# Binder variants against cytochrome c oxidase assembly factor 1

The starting design is an 88-residue helical minibinder. Its first helix lies along a helix of the target, cytochrome c oxidase assembly factor 1 homolog from ants (Formicidae). Its second helix follows the same target helix and continues onto neighbouring strands. All structures and binding outcomes described here come from computation, not measurement.

Target sequence: MVSNQKLVKIASLGGLITATTGYIFYYRIQYDIKKSETYKDVMNTLREHKKAVPYLGEPISLGRITYGDGHRILEHEDTKIPQNYKWFKVPLTGTNTKGKLYYEVTWNRKLENKLEASKIEITFDNIPGKTFVIRQCEIS

Starting binder: SPFADIFIGIIFLLIGAALALYSLKKLYKNLKKDPKSSKKAIKAVKKAYKFFKKQFEKFFDKFMKEFEIKAFENGEEEIVEEFKKAMQ

In silico complex, binder last:
């Protein structure tokens, strides 16, 4: 018969295993996104942007990435093309101002079955309501 | 396999949750059967159970979101739907 004291110890062990595993995965998601080729492409594109980088002010600190699913129907010459994508938001903190980087990742845009960052936008905290496009989805 | 780490993590998360939730549920039952048990102790165990279950559900959601991202990156979104069906 398992004593109540042993039950508390087993519950504590279970809690520790759960919290440790959950905590590791919480940080691993951020790491995995930051290692992706699409994230590197987006960050290189931002760093080469002649207006956004000086406006934010170097050095630019990157915050916790949030992400989700998206769906849209692209219309091109009376053709409807459904598209599933993943979106990502990266908080930006520069020496001059703060902003938010928004980008989308899609499949199969170049016939090589390669993931690509199809849209890149930035907003600035001191210019609410305006979105600045760095990369727009190609329509051909 | 690009999904091996995720499956291993899900296994550990389920093991941890099984240990904690089962033990707390049994502890609750044991305290309710014993007429010498404090009502405060019974209430504390019930609160601990509810708190842990809520935290487990949050962690499981995080696992599923990483699974969805990895499946999308590998072009294997169907495997996520099959896994969700198996977990029901």
């Amino acid at each position: 018969m398992v004593s109540n004291q042993k039950l508390v110890k087993i519950a504590s062990l279970g809690g520790l295993i759960t919290a440790t595993t959950g905590y590791i995965f919480y940080y691993r998601i951020q790491y995995d996104i930051k290692k992706s080729e699409t994230y590197k492409d987006v960050m290189n594109t931002l760093r080469e942007h002649k207006k956004a980088v000086p406006y934010l002010g170097e050095p630019i600190s990157l915050g916790r990435i949030t992400y989700g699913d998206g769906h849209r129907i692209l219309e091109h010459e009376d053709t409807k093309i459904p598209q599933n994508y993943k979106w990502f938001k990266v908080p930006l903190t520069g020496t001059n101002t703060k902003g938010k980087l928004y980008y989308e990742v899609t499949w199969n845009r170049k016939l090589e079955n390669k993931l690509e960052a199809s849209k890149i936008e930035i907003t600035f905290d001191n210019i609410p309501g305006k979105t600045f496009v760095i990369r727009q989805c190609e329509i051909s | 396999s690009p999904f091996a780490d995720i499956f291993i993590g899900i296994i550990f998360l389920l093991i941890g949750a099984a240990l904690a939730l089962y033990s707390l549920k049994k502890l609750y039952k044991n305290l309710k059967k014993d007429p010498k048990s404090s009502k405060k102790a019974i209430k504390a165990v019930k609160k601990a159970y509810k708190f842990f279950k809520k935290q487990f559900e949050k962690f499981f959601d995080k696992f599923m979101k990483e699974f969805e991202i990895k499946a999308f990156e590998n072009g294997e979104e169907e495997i996520v739907e099959e896994f969700k069906k198996a977990m029901q």

Target residues are marked as such; all others belong to the binder. Each variant is built from and compared with the current lead, initially the starting design.

## F56Q

What does F56Q do in the second helix?

Result: Predicted binding is unchanged, and the current lead stays. Phenylalanine only grazes target T18 and glutamine makes no lasting contact, so the ring appears dispensable.

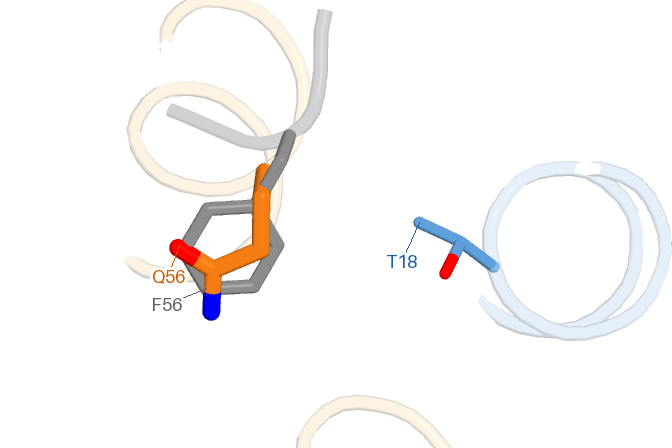
F56Q beside target T18, with the old side chain gray, the new one orange and target residues blue. These views use one predicted model apiece and draw its polar contacts as dashes; some don't hold up in repeat predictions, and the text doesn't count them.

## G9E, L27Y, F63E and E68D

How do G9E, L27Y, F63E and E68D fare together?

Result: Predicted binding is reduced, so none is kept. E9 gains a salt bridge to target R28 and Y27 reaches target V8, while D68 remains near the negative target D69. E63 puts a charge against the ring of target F25, a plausible cost that is not tested alone.

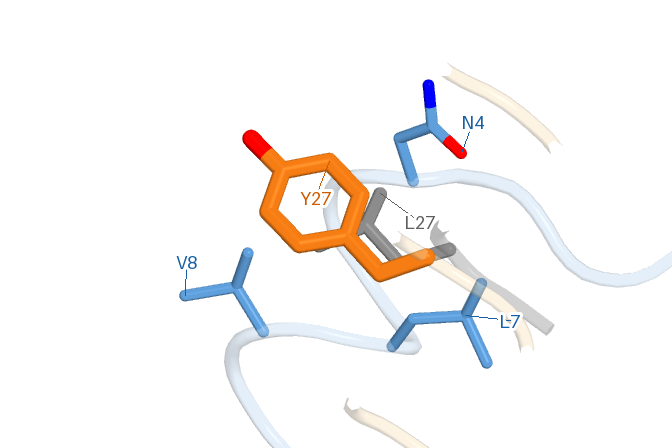
L27Y with target N4, L7 and V8.

## I69L

What follows from I69L in the second helix?

Result: Predicted binding is improved, and this variant becomes the current lead. Isoleucine rests against target Y67, whereas leucine also reaches target I33, K86 and F88. Branching farther from the backbone seems to fit this junction of helix and strands better, outweighing the packing lost by K65 and E66.

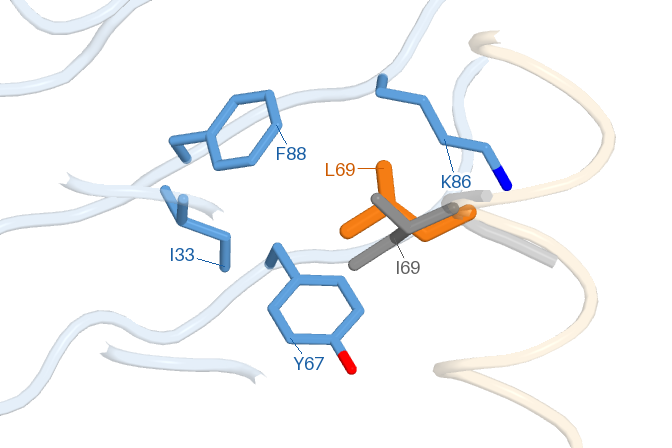
I69L with target I33, Y67, K86 and F88.

## F12H and L69Y

What happens with F12H and L69Y?

Result: The pair leaves predicted binding unchanged and is set aside. H12 loosens the contact with target T21. Y69 trades target Y67 for target I29 and D32 while keeping its other partners, suggesting that the junction has room for a ring.

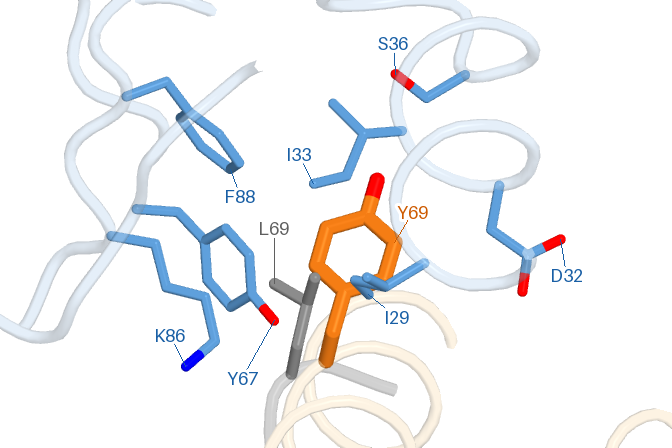
L69Y among target I29, D32, I33, Y67, K86 and F88.

## G9N, F12H, S23L and F63I

How does the binder respond to G9N, F12H, S23L and F63I?

Result: Predicted binding is greatly reduced, and the variant is dropped. It cannot be placed reliably on the target, so its contacts are unknown. In the current lead, the small S23 nestles against target L7, I10 and A11; leucine might crowd that spot, though the other replacements may contribute.

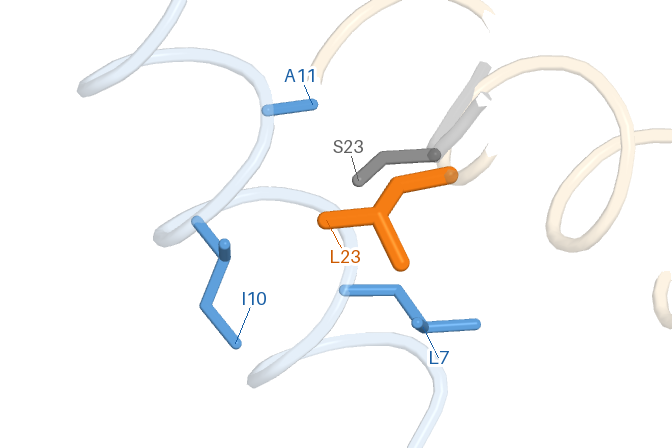
S23L with target L7, I10 and A11.

## G9W, S23M, N30H and L31Q

What comes of G9W, S23M, N30H and L31Q in the first helix?

Result: With these, predicted binding is reduced, and the current lead stands. W9 gains packing against target T21, I24 and F25, while H30 and Q31 stay by target N4. However, M23 loses target L7 and nearby L19 loses target I10, hinting that bulk at position 23 disturbs the fit between helices.

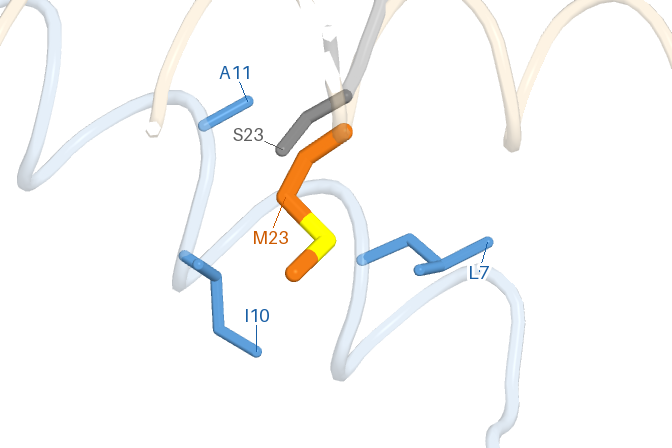
S23M with target L7, I10 and A11.

## S23V and E73I

What is the effect of S23V with E73I?

Result: Predicted binding is reduced; neither is carried forward. V23 keeps serine's packing partners but lacks its hydroxyl. I73 has less contact with target L115, and neighbouring F72 loses both its contact with target Y85 and its backbone hydrogen bond to target W107. Either replacement could be responsible.

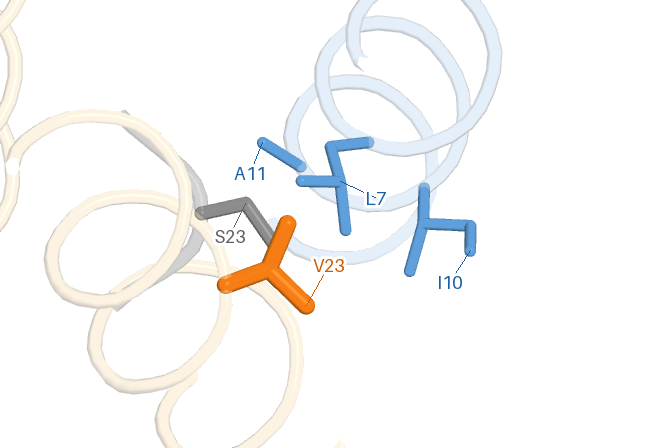
S23V with target L7, I10 and A11.

## L24M

Does L24M in the first helix make a difference?

Result: Predicted binding is unchanged, so leucine stays. Methionine sits more loosely against target A11, while K65 regains contact with target Y67. Either hydrophobic side chain seems adequate here.

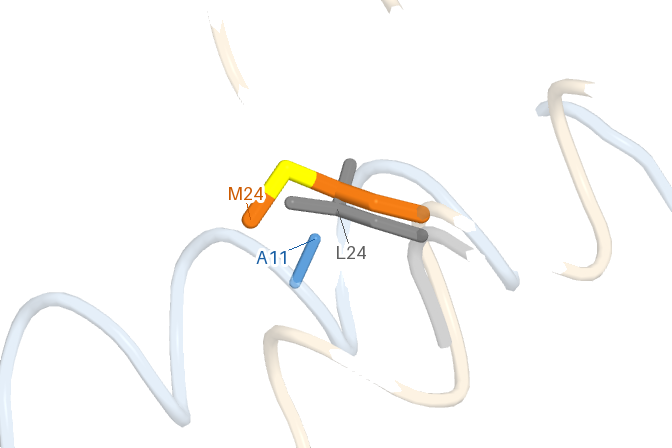
L24M beside target A11.

## F12Y

What does adding a hydroxyl through F12Y do?

Result: It leaves predicted binding unchanged and is not kept. Phenylalanine leans on target T21, whereas tyrosine only brushes target I17 and T21. This first-helix contact probably contributes little.

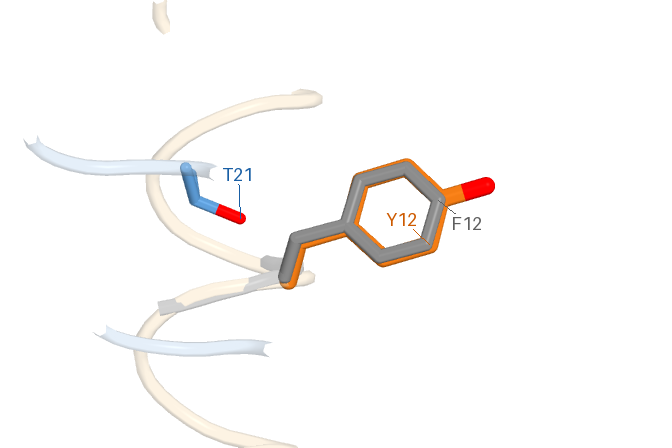
F12Y beside target T21.

## D5P and E68K

How do D5P and E68K compare with the current lead?

Result: Predicted binding is improved, and both are carried forward. K68 turns a likely repulsion from target D69 into a salt bridge, and nearby K65 gains packing and a hydrogen bond with target Y67. P5 gives up target F25 and the salt bridge to target R28 but still touches that arginine. Proline often suits the start of a helix, so either replacement may help.

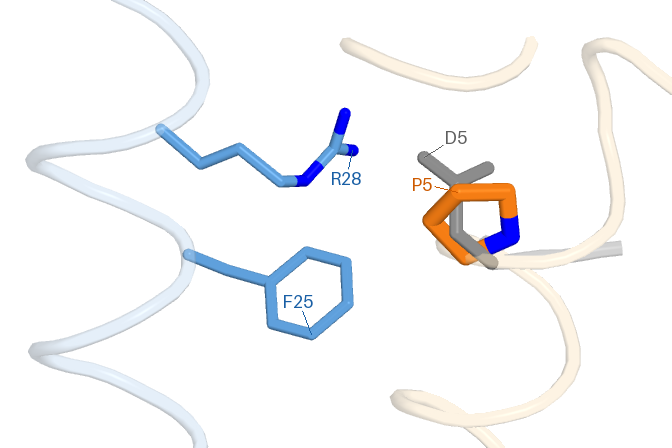
D5P with target F25 and R28.

## I10L, F52E, K62L and K68E

Where do I10L, F52E, K62L and K68E take the design?

Result: Predicted binding is improved, making this the current lead. K62 has no stable target contact, but L62 lies against target F25 and Y26, a natural match of hydrophobic surfaces. L10 skims target F25, and K65 adds a backbone hydrogen bond to target Y67.

These gains may outweigh E52's looser contact with target G15 and T18, though no replacement is isolated. E68 gives up the salt bridge to target D69, which therefore seems inessential.

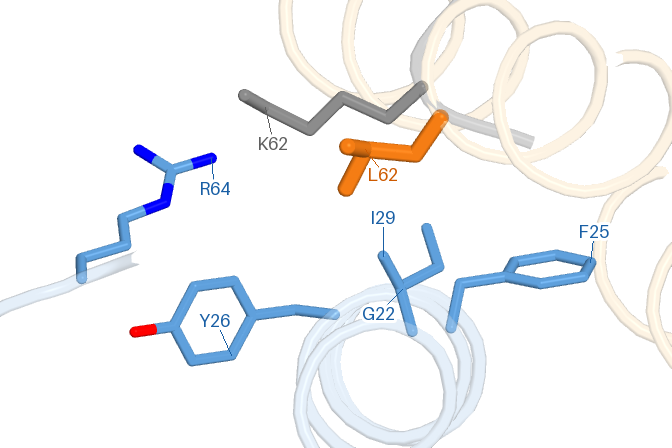
K62L with target G22, F25, Y26, I29 and R64.

## F72L

What happens when F72L alters the second helix?

Result: Predicted binding is reduced, so phenylalanine stays. Its ring sits among target Y85, K86, V105, W107 and L115, and its backbone hydrogen-bonds to target W107. Leucine retains only target K86 and L115, apparently too small to fill the site. Nearby, K65 loses its hydrogen bonds to target Y67, and L69 loses target F88.

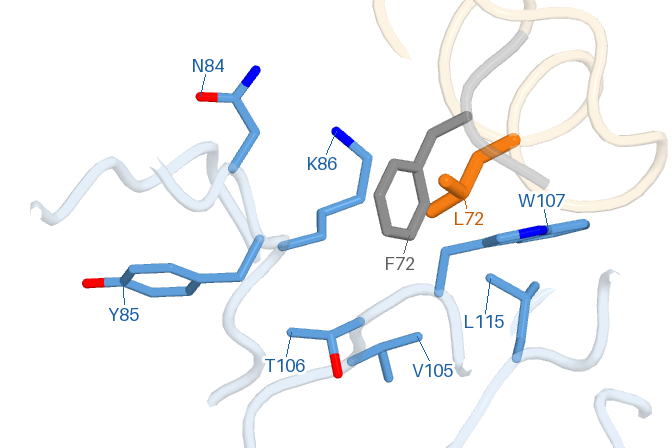
F72L among target Y85, K86, V105, W107 and L115.

## K26R, L27Y, E52H and E66R

What do K26R, L27Y, E52H and E66R do jointly?

Result: Predicted binding is unchanged, and none is adopted. R26 and Y27 preserve the existing contacts, with Y27 adding target V8, and H52 remains marginal. R66 removes a like-charge pairing with target D32 but creates another in place of the salt bridge to target R28. These effects may cancel.

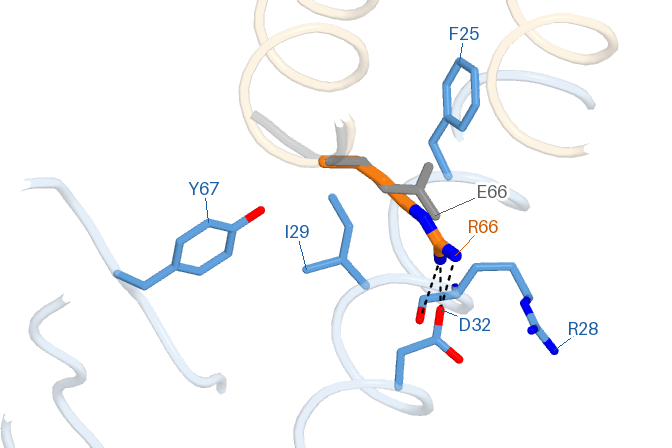
E66R near target R28, I29 and D32.

## L62G and F72N

How does a variant with L62G and F72N perform?

Result: Predicted binding is sharply reduced, and the current lead remains. Glycine has no side chain to cover target F25 and Y26, and polar N72 keeps only target K86. Although K58 and F59 gain contact with target Y26, stripping both hydrophobic patches probably costs much more.

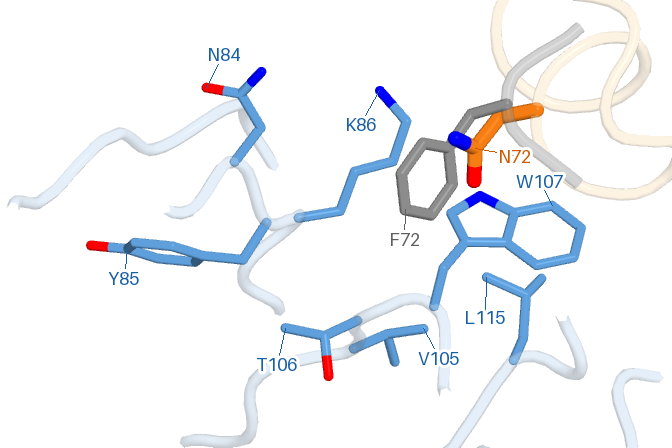
F72N among target Y85, K86, V105, W107 and L115.

## P5I, L27P, E66R and E77I

What follows from P5I, L27P, E66R and E77I?

Result: The set is discarded because predicted binding is greatly reduced. I5 and I77 lose only faint contacts, and R66 switches its salt bridge from target R28 to target D32. P27 loses target N4, while S23 loses its hydrogen bond to the backbone of target A11. Proline distorting the first helix is a plausible but unproven cause.

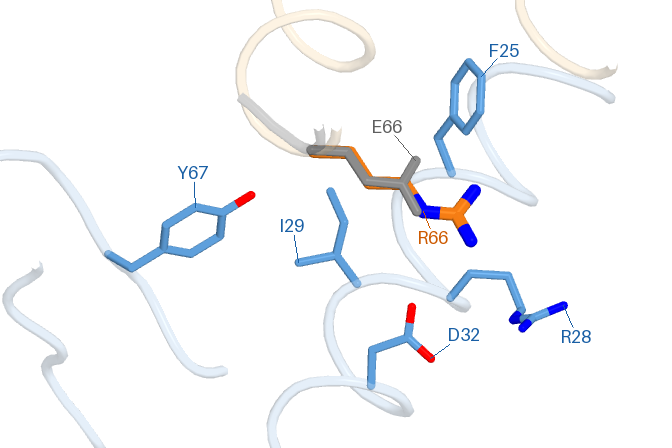
E66R with target F25, R28, I29, D32 and Y67.

## N30S

Does N30S in the first helix matter?

Result: Predicted binding is unchanged, and asparagine is retained. Both residues hydrogen-bond to target N4, so a shorter polar side chain appears sufficient.

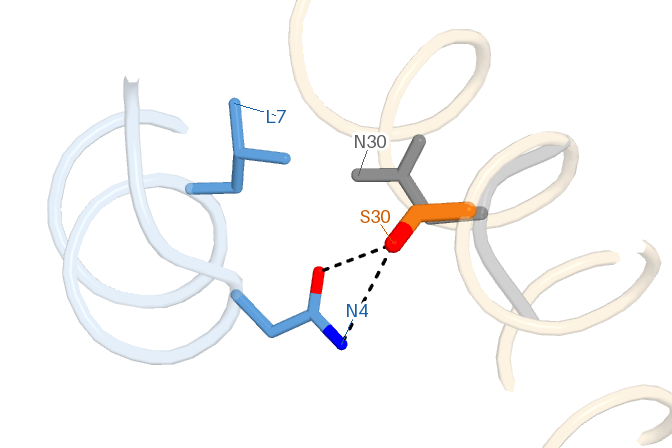
N30S with target N4 and L7.

## G9D and L69W

What comes of pairing G9D with L69W?

Result: Together they leave predicted binding unchanged, so neither is kept. D9 meets target F25 and forms a salt bridge with target R28, while W69 exchanges target Y67 for target I29. The junction again seems to accept a ring without evident benefit.

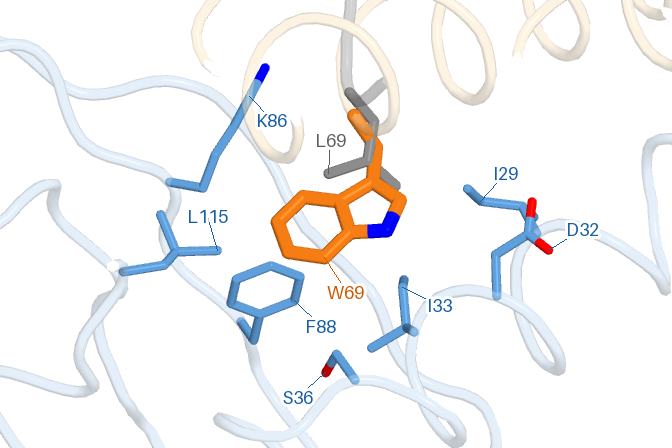
L69W among target I29, I33, K86 and F88.

## L27R

What is the effect of L27R in the first helix?

Result: Predicted binding is strongly reduced, and leucine stays. Arginine keeps contact with target L7 and hydrogen-bonds to target N4 and the backbone of target V2. Yet A17 loses its backbone hydrogen bond to target T18, and L19 parts from target I10 and G14. The long, charged side chain seems to shift the helix at the expense of its central contacts.

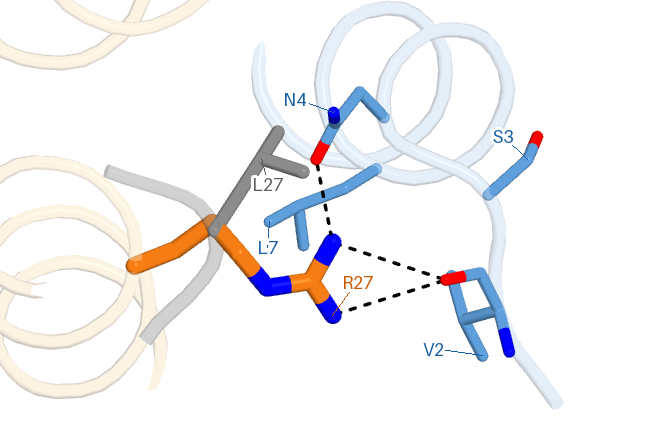
L27R with target V2, S3, N4 and L7, the old binder superimposed on the new pose.

## F63I

How does F63I in the second helix fare?

Result: Predicted binding is unchanged, and the current lead stands. Isoleucine meets target F25 as phenylalanine does, suggesting that a hydrophobic side chain here need not be aromatic.

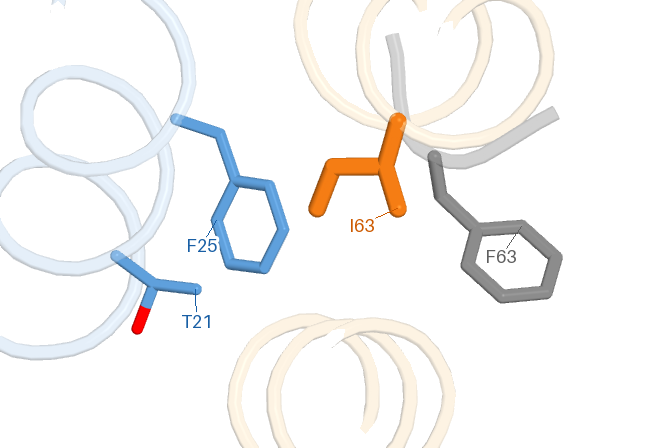
F63I with target T21 and F25.

## What does this target want from a binder?

The best design carries D5P, I10L, F52E, K62L and I69L. Its predicted binding is greatly improved over the start, and its interface is modelled with confidence.

Final binder: SPFAPIFIGLIFLLIGAALALYSLKKLYKNLKKDPKSSKKAIKAVKKAYKFEKKQFEKFFDLFMKEFELKAFENGEEEIVEEFKKAMQ

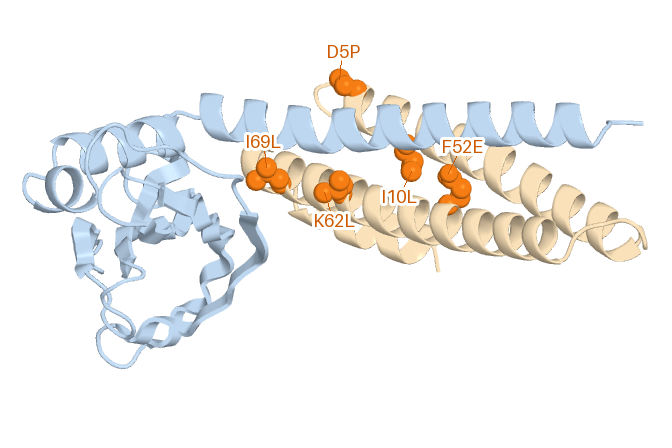
The final complex, with the target pale blue, the binder pale orange and side chains that differ from the start as orange spheres.

At the target's strands, the predictions favor well-fitted hydrophobic side chains: phenylalanine at 72 over leucine or asparagine, and leucine at 69 over isoleucine, with no evident gain from larger rings at 69. Near target F25 and Y26 they favor leucine at 62 and phenylalanine or isoleucine at 63, though the case against glycine at 62 and glutamate at 63 rests on combined replacements.

Along the first helix, the predictions favor keeping the small serine at 23, since every variant enlarging it fares worse, always alongside other replacements. Position 27 suits leucine and appears to tolerate tyrosine; arginine and probably proline are best avoided there. Added salt bridges and hydrogen bonds do not reliably improve predicted binding, so close packing between the helices and against the strands comes first.